Nanobody design against a DUF1033 family protein from Listeria innocua

Target sequence: MTKWNVYLTKGEYEPWWFFEEWETSIQADFTFSEKEAAFAKYQELAEGLLRNYPNHQTKKDCLLAAWNEEEVEYCEDCEDDIQTFHGLILFFNGEVYQPTSEEKETIFKNVLTFA

Starting nanobody, numbered sequentially along the chain: EVQLLESGGGLVQPGGSLRLSCAASGRTVSSLVMAWFRQAPGKERELVSEIFAKDLTFYADSVKGRFTISRDNSKNTLYLQMNSLKPEDTAVYYCNAVDPEHGRLFEYWGQGTLVTVSS

Predicted starting complex, target first:
Amino acid sequence: MTKWNVYLTKGEYEPWWFFEEWETSIQADFTFSEKEAAFAKYQELAEGLLRNYPNHQTKKDCLLAAWNEEEVEYCEDCEDDIQTFHGLILFFNGEVYQPTSEEKETIFKNVLTFA
Amino acid sequence: EVQLLESGGGLVQPGGSLRLSCAASGRTVSSLVMAWFRQAPGKERELVSEIFAKDLTFYADSVKGRFTISRDNSKNTLYLQMNSLKPEDTAVYYCNAVDPEHGRLFEYWGQGTLVTVSS
């Protein structure tokens, strides 16, 4: 069976760390059986994050973090503010999707260029 | 405090295999995000492979299909099985661990183990 997941996340860490219980950070899970639909949703969401947040970073081609320095939560145990990160993840059959070279140069180019 | 000790490096001919080990202390390896990095002479340190919670893994394109990252929780040890070695794989290999705490990250490095691939 073919399963694509596009995850939007929100939490204390960028989306590429995948620490224990990272799934609790998932705010939305868009599930598809078709690659092209998953790519279209990913691009739509990525464009939104790039437009709406002043800071961005990508890692491993398709993992996007976006944040505003003013969006923080106070941590009493730390006695400090903790940065909130918004994340975008693309999974294929339960694994981080790794684009082909062609896909990096075409479909994912904007995400890879701006972050 | 996390301490990391690598072993298993050495001299090997092209096409050969090695298994690197990284013994961890201070924290269980299942609680950490762990990785192997390497640094060839005159080059920047580069990520080779990572292992995350629930054994989600990542491999750099240059090693995919040839290298396998794994860990053994009972021995508190991270491994890198390196097959089909090439001269380009010659580098000092470093074990890396990241331990999260309330939005912070604590990063630890081993001292490195040398891998030389040469005829």

All structures and changes in binding described here are computed predictions, and none has been checked by experiment.

Round 1. F52N and K54V, both in CDR2, are together predicted to be very harmful. In the starting design, the first incumbent, binder Phe52 rests against target Trp17 and Phe18, and binder Lys54 forms a salt bridge with target Glu23. The pair removes an aromatic ring and a positive charge at once. The variant has no reliable placement on the target, so its new contacts are unknown.

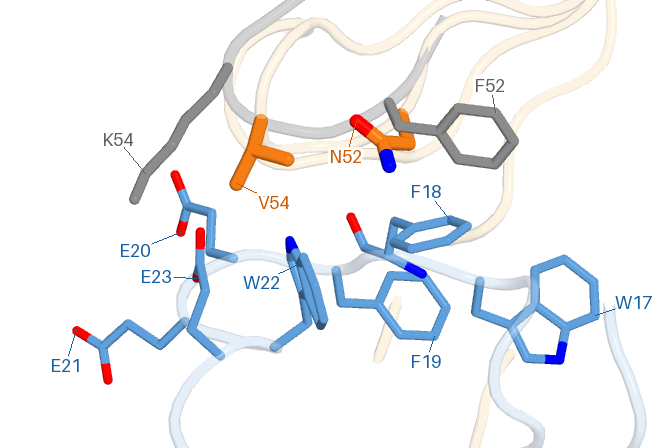
F52N and K54V on the incumbent's pose near target Trp17, Phe18 and Glu23, with old side chains gray, new ones orange and target residues blue. In every panel, a dashed line is a polar contact in that particular model; the text counts only contacts that most of the models share.

Round 2. Combining S30R in CDR1 with E101R in CDR3 is predicted to be strongly harmful. Binder Ser30 only grazes target Glu20, and binder Glu101 has a backbone hydrogen bond to target Tyr13. Arginine might seem suited to an acidic target, yet no dependable complex emerges, and the old contacts do not explain why.

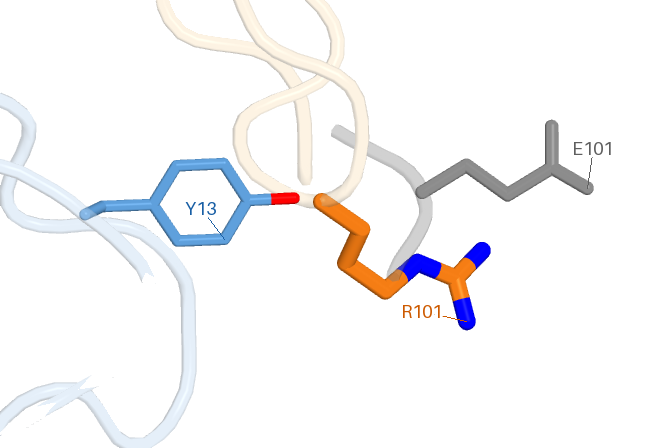
E101R overlaid on the incumbent's pose beside target Tyr13.

Round 3. The CDR2 mutations K54G and F58I are predicted to do severe harm, and the binding mode becomes uncertain. Glycine cannot keep the salt bridge to target Glu23, while isoleucine replaces the flat ring that lies against target Lys60 and Gln98 with a shorter, branched group. Either loss could matter.

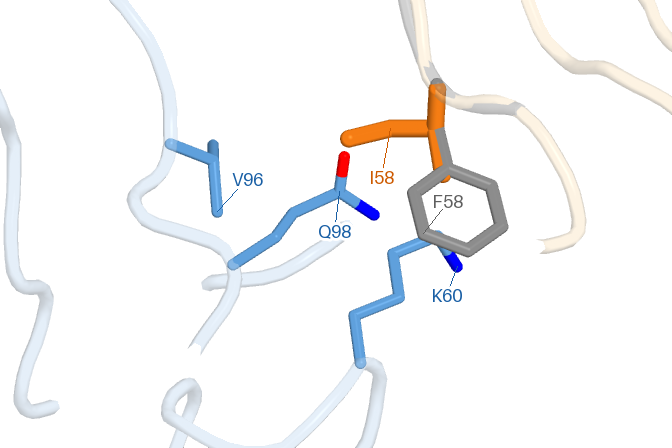
F58I overlaid on the incumbent's pose with target Lys60, Val96 and Gln98.

Round 4. For F52L with L56E, again in CDR2, the prediction is a very harmful change, with no settled pose. Binder Phe52 and Leu56 both contact target Phe18, and Leu56 also lies against target Glu95. A glutamate here would put a charge against an aromatic ring and near another acid, a plausible cost, although it is not separated from that of F52L.

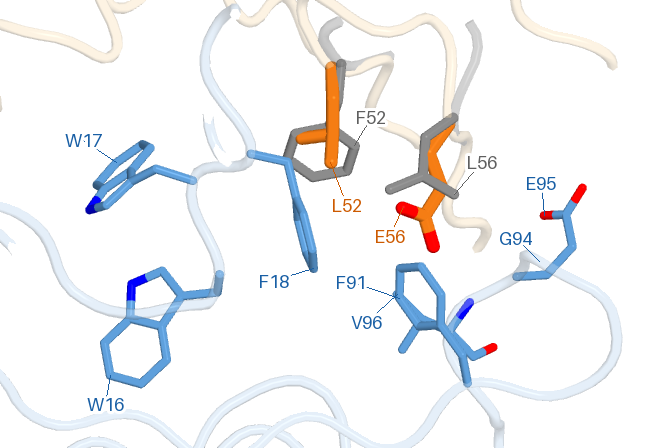
L56E and F52L on the incumbent's pose near target Trp17, Phe18 and Glu95.

Round 5. F52N returns with E101K, and the pair is predicted to be highly harmful. The ring against target Trp17 and Phe18 is removed and the charge beside target Tyr13 is reversed, leaving no trustworthy pose. Both variants with a basic residue at binder position 101 have fared badly, but each carries another mutation.

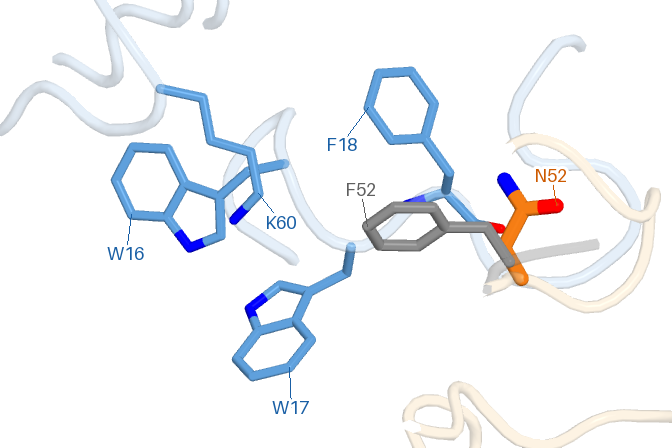
F52N on the incumbent's pose with target Trp16, Trp17, Phe18 and Lys60.

Round 6. L56R and F58Y in CDR2 are predicted to be very harmful as a pair, and the nanobody cannot be placed with confidence. Tyrosine retains the ring that meets target Lys60 and Gln98. Arginine is the more drastic change, replacing the compact leucine against target Phe18 and Glu95. As in round 4, this patch may prefer an uncharged partner.

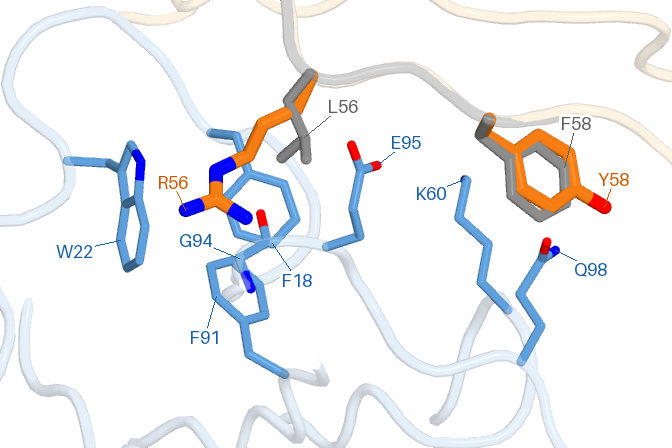
L56R and F58Y on the incumbent's pose near target Phe18, Lys60, Glu95 and Gln98.

Round 7. F58Y and Y59E in CDR2, with L105G in CDR3, are predicted to be severely harmful. Binder Tyr59 only brushes target Gln98, whereas binder Leu105 sits against target Tyr13, Trp17 and Phe19. Glycine would leave that aromatic cluster uncovered and loosen the loop, which may be why no clear binding mode is found.

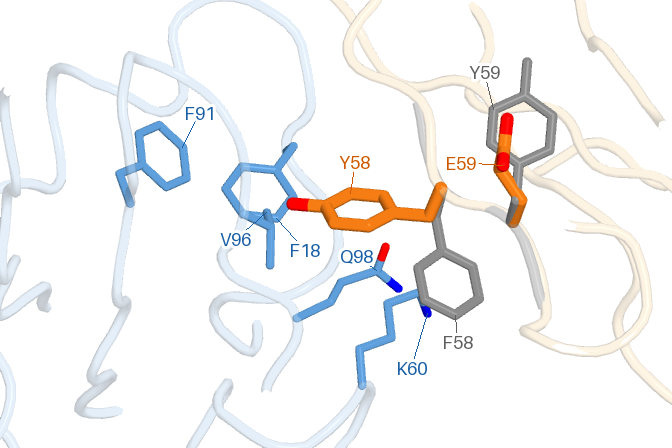
F58Y and Y59E on the incumbent's pose near target Lys60, Val96 and Gln98.

Round 8. V33I in CDR1 with F58N in CDR2 is predicted to be harmful, though less so than the earlier variants. Binder Ile33 keeps valine's contact with target Phe19 and adds target Trp17. Binder Asn58, however, leaves target Lys60 and scarcely reaches target Gln98. Also gone are the salt bridge from binder Glu50 to target Lys60, the contact of binder Leu56 with target Glu95, and the hydrogen bond from binder Lys64 to target Gln98. The ring at position 58 may therefore support its neighbors.

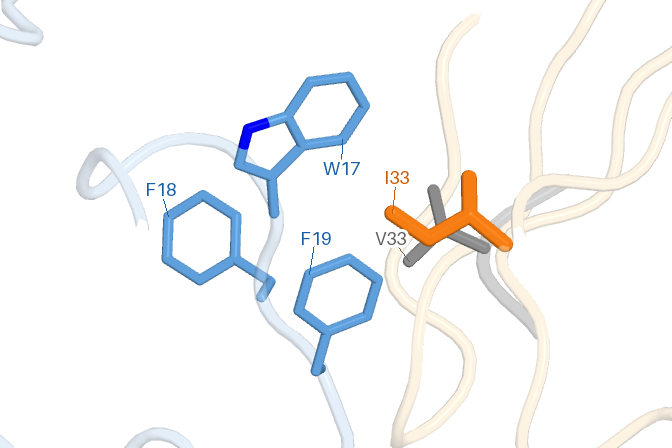
V33I with target Trp17, Phe18 and Phe19.

Round 9. The prediction for F58W in CDR2 with V98W in CDR3 is again strongly harmful, with the pose unresolved. Binder Phe58 already meets target Lys60 and Gln98, and binder Val98 fits against target Trp17 and Phe19. Tryptophan may be too bulky for one or both sites.

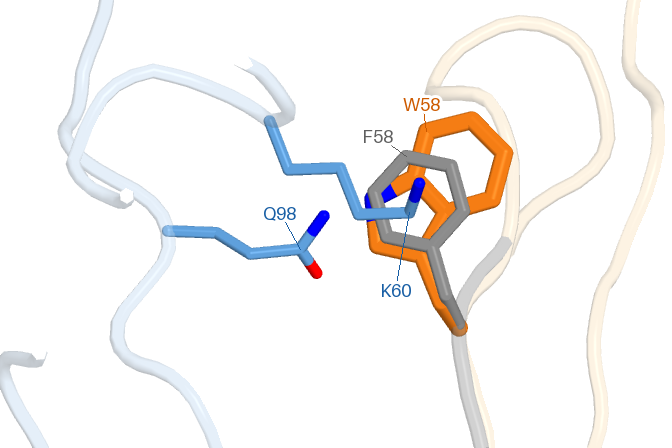
F58W on the incumbent's pose beside target Lys60 and Gln98.

Round 10. F58Y in CDR2, with E101S and L105P in CDR3, is predicted to be helpful, and this variant becomes the incumbent. Binder Tyr58 keeps the packing on target Lys60 and Gln98, and binder Pro105 still covers target Tyr13, Trp17 and Phe19, perhaps while stiffening the loop. Binder Ser101 only skims target Tyr13, without glutamate's backbone hydrogen bond. Binder Tyr59 gains a backbone hydrogen bond to target Gln98, and binder His102 now hydrogen-bonds to target Glu12 and packs on target Ile82. In exchange, binder Pro100 leaves target Tyr13, and binder Gly103 loses its backbone bonds to target Glu12 and Tyr13. Credit cannot be divided, but tyrosine at 58 appears tolerated, which points toward its partners in rounds 6 and 7.

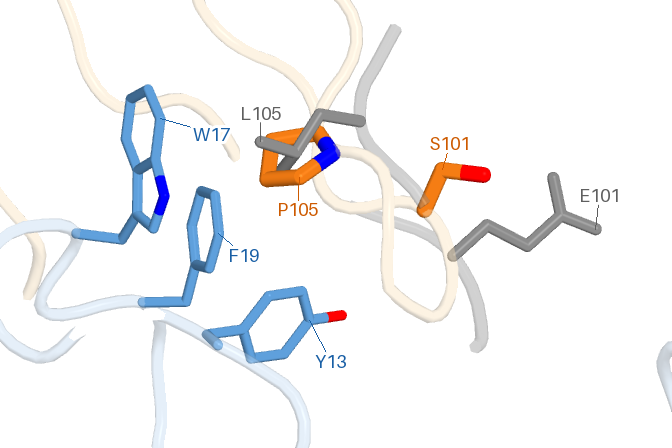
L105P and E101S with target Tyr13, Trp17 and Phe19.

Round 11. Pairing F52N with D99E in CDR3 is predicted to be helpful, and both mutations are kept. Binder Asn52 stays against target Phe18 but gives up target Trp17, which binder Val33 now reaches. Binder Glu99 lightly touches target Phe19, where aspartate had no steady contact. Binder Lys54 packs on target Glu20 and hydrogen-bonds to its backbone, while binder Ala53 loses Glu20 and its backbone bond to target Phe18. These trades do not clearly explain the gain. Given rounds 1 and 5, the value of F52N seems to depend on the surrounding sequence.

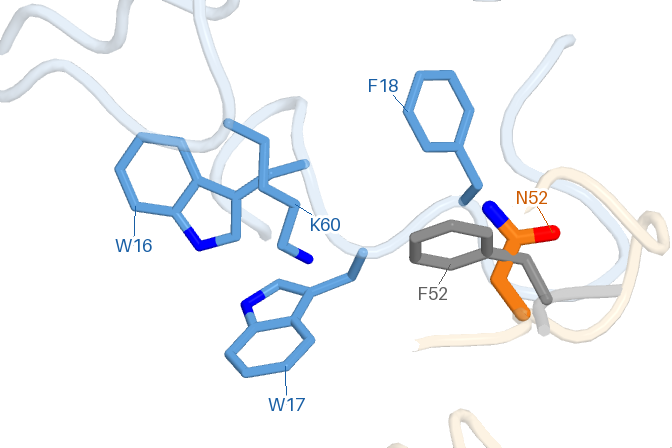
F52N with target Trp16, Trp17, Phe18 and Lys60.

Round 12. Y58W with P105G is predicted to be very harmful and yields no credible pose. It enlarges the CDR2 ring against target Lys60 and removes the CDR3 proline from target Tyr13, Trp17 and Phe19. Both residue choices appeared in earlier setbacks, suggesting crowding at 58, lost packing at 105, or both.

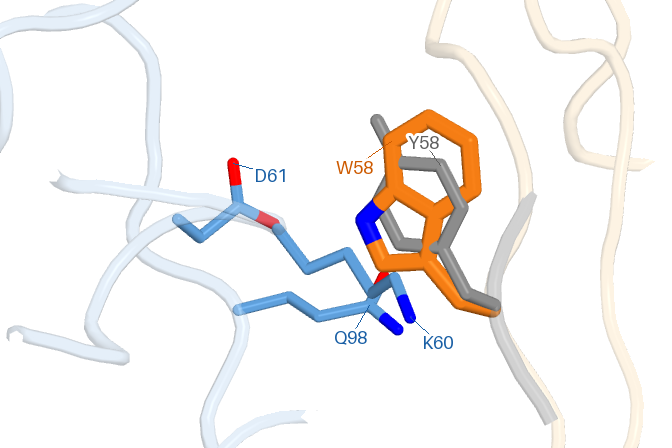
Y58W on the incumbent's pose near target Lys60, Asp61 and Gln98.

Round 13. E50D in CDR2 and G103V in CDR3 are predicted to be helpful together, giving a new incumbent. The shorter binder Asp50 keeps the salt bridge with target Lys60, though not the packing. Binder Val103 settles against target Cys78 and Asp80, where glycine only brushed target Glu12, Tyr13 and Ile82. Binder Asn52 gains a hydrogen bond to the backbone of target Phe18, and binder Tyr58 gains one to target Asp61. The added packing and bonds may outweigh the costs: binder Asp61 approaches the like-charged target Asp61, and binder Val33, Ala53 and Lys54 lose, respectively, target Trp17, target Phe19 and the backbone bond to target Glu20.

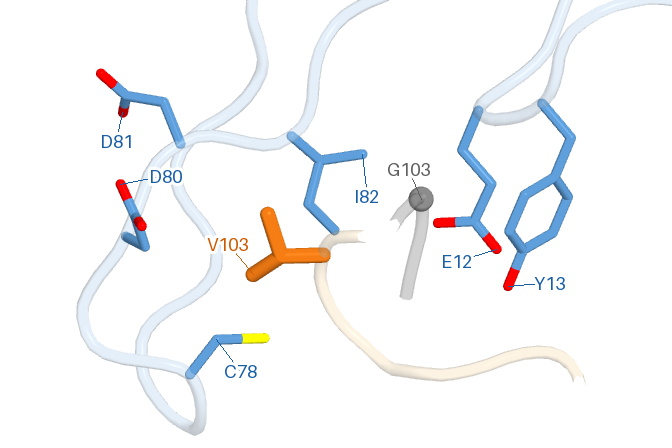
G103V with target Glu12, Tyr13, Cys78, Asp80 and Ile82.

Round 14. A53S in CDR2, with V98W and R104N in CDR3, is predicted to be highly harmful, leaving the placement in doubt. Binder Ala53 has no stable contact to lose. Binder Arg104 forms a salt bridge with target Glu14 and lies on target Phe85, roles that a short, neutral asparagine is unlikely to fill. Tryptophan at 98 may also crowd target Trp17 and Phe19.

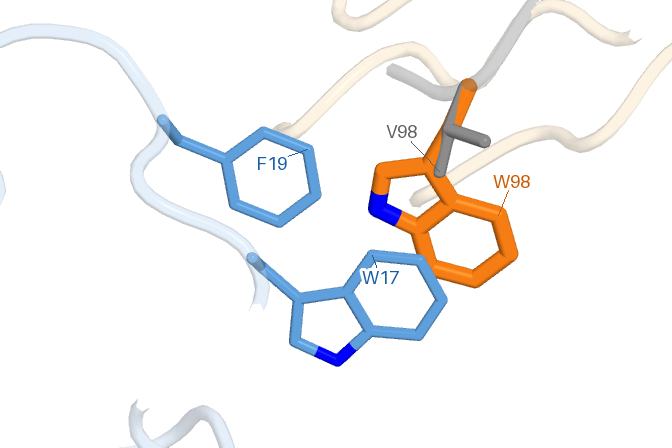
V98W on the incumbent's pose beside target Trp17 and Phe19.

Round 15. S31T in CDR1 and N52Q in CDR2 are predicted to be very harmful. Binder Thr31 loses serine's faint contact with target Glu20, while binder Gln52 preserves both the packing and the hydrogen bond at target Phe18. Binder Val33 and Ala53 even recover contacts with target residues 17 to 19. However, binder Tyr58 loses its bond to target Asp61, binder Asp61 its bond to target Gln98, and binder Pro100 its renewed contact with target Tyr13. The longer glutamine may shift the nanobody, but the contacts account poorly for so large a drop.

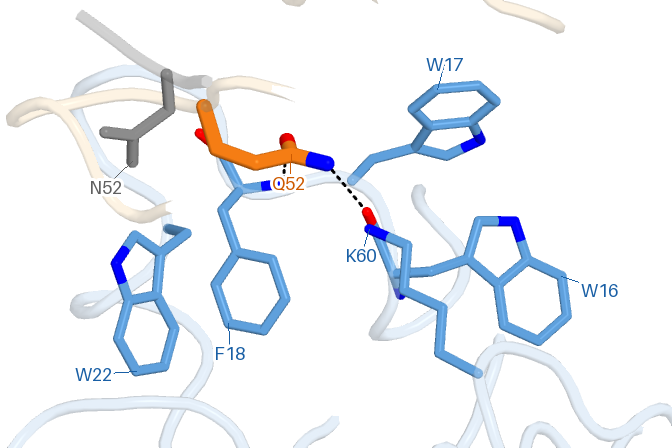
N52Q with target Trp17, Phe18, Trp22 and Lys60.

Round 16. With D50E in CDR2 and P100W and E107I in CDR3, the predicted effect is severely harmful, and no firm pose results. Glutamate at 50 paired with target Lys60 in earlier incumbents, and binder Glu107 hardly meets target Trp17. The likeliest suspect, though not isolated, is P100W, which replaces a compact, rigid residue against target Tyr13 and Phe19 with a bulky one.

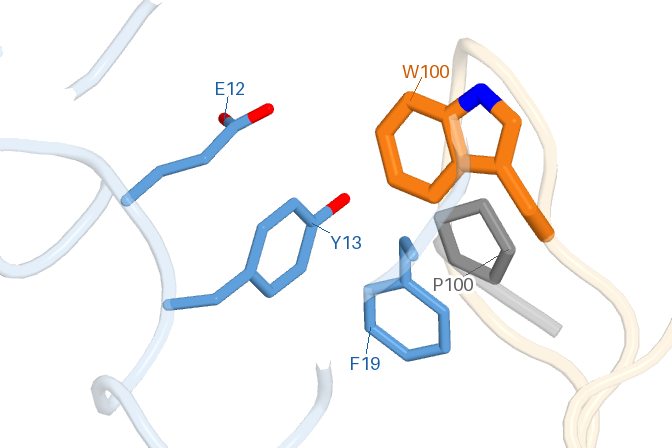
P100W on the incumbent's pose near target Glu12, Tyr13 and Phe19.

The best design is the incumbent from round 13, carrying E50D, F52N, F58Y, D99E, E101S, G103V and L105P. It is predicted to bind far better than the start, with a confidently modelled interface.

Final sequence: EVQLLESGGGLVQPGGSLRLSCAASGRTVSSLVMAWFRQAPGKERELVSDINAKDLTYYADSVKGRFTISRDNSKNTLYLQMNSLKPEDTAVYYCNAVEPSHVRPFEYWGQGTLVTVSS

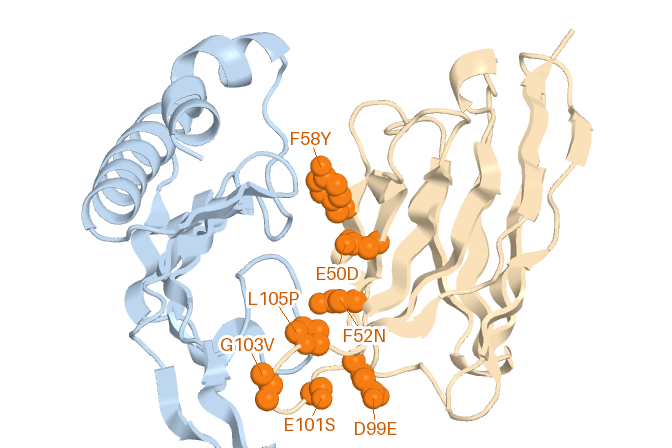
The final complex, with the target pale blue, the binder pale orange and side chains that differ from the start as orange spheres.

The predictions favor compact, nonpolar side chains against the target's aromatic loop. Binder Val33, Val98, Pro100 and Pro105 together cover target Tyr13, Trp17 and Phe19, while binder Leu56 and Asn52 meet target Phe18, the asparagine also bonding to its backbone. Around target Lys60 and Gln98, they favor an acid at binder position 50 and a phenylalanine-sized ring at 58, where tyrosine can also bond to target Asp61. Binder framework residues assist: Leu47 packs on target Lys60, Asp61 and Lys64 hydrogen-bond to target Gln98, and Asp61 pairs with target Lys104. In CDR3, the favored design has a small hydrophobic residue at 103 against target Cys78 and Asp80, and arginine at 104 for target Glu14 and Phe85.

Since every mutation was tried in combination, the cautions are inferences. On the binder, the predictions disfavor tryptophan at 58, 98 or 100, a nonaromatic residue at 58, glycine at 105, a charge at 56, a basic residue at 101, glutamine at 52, and loss of Lys54 or Arg104.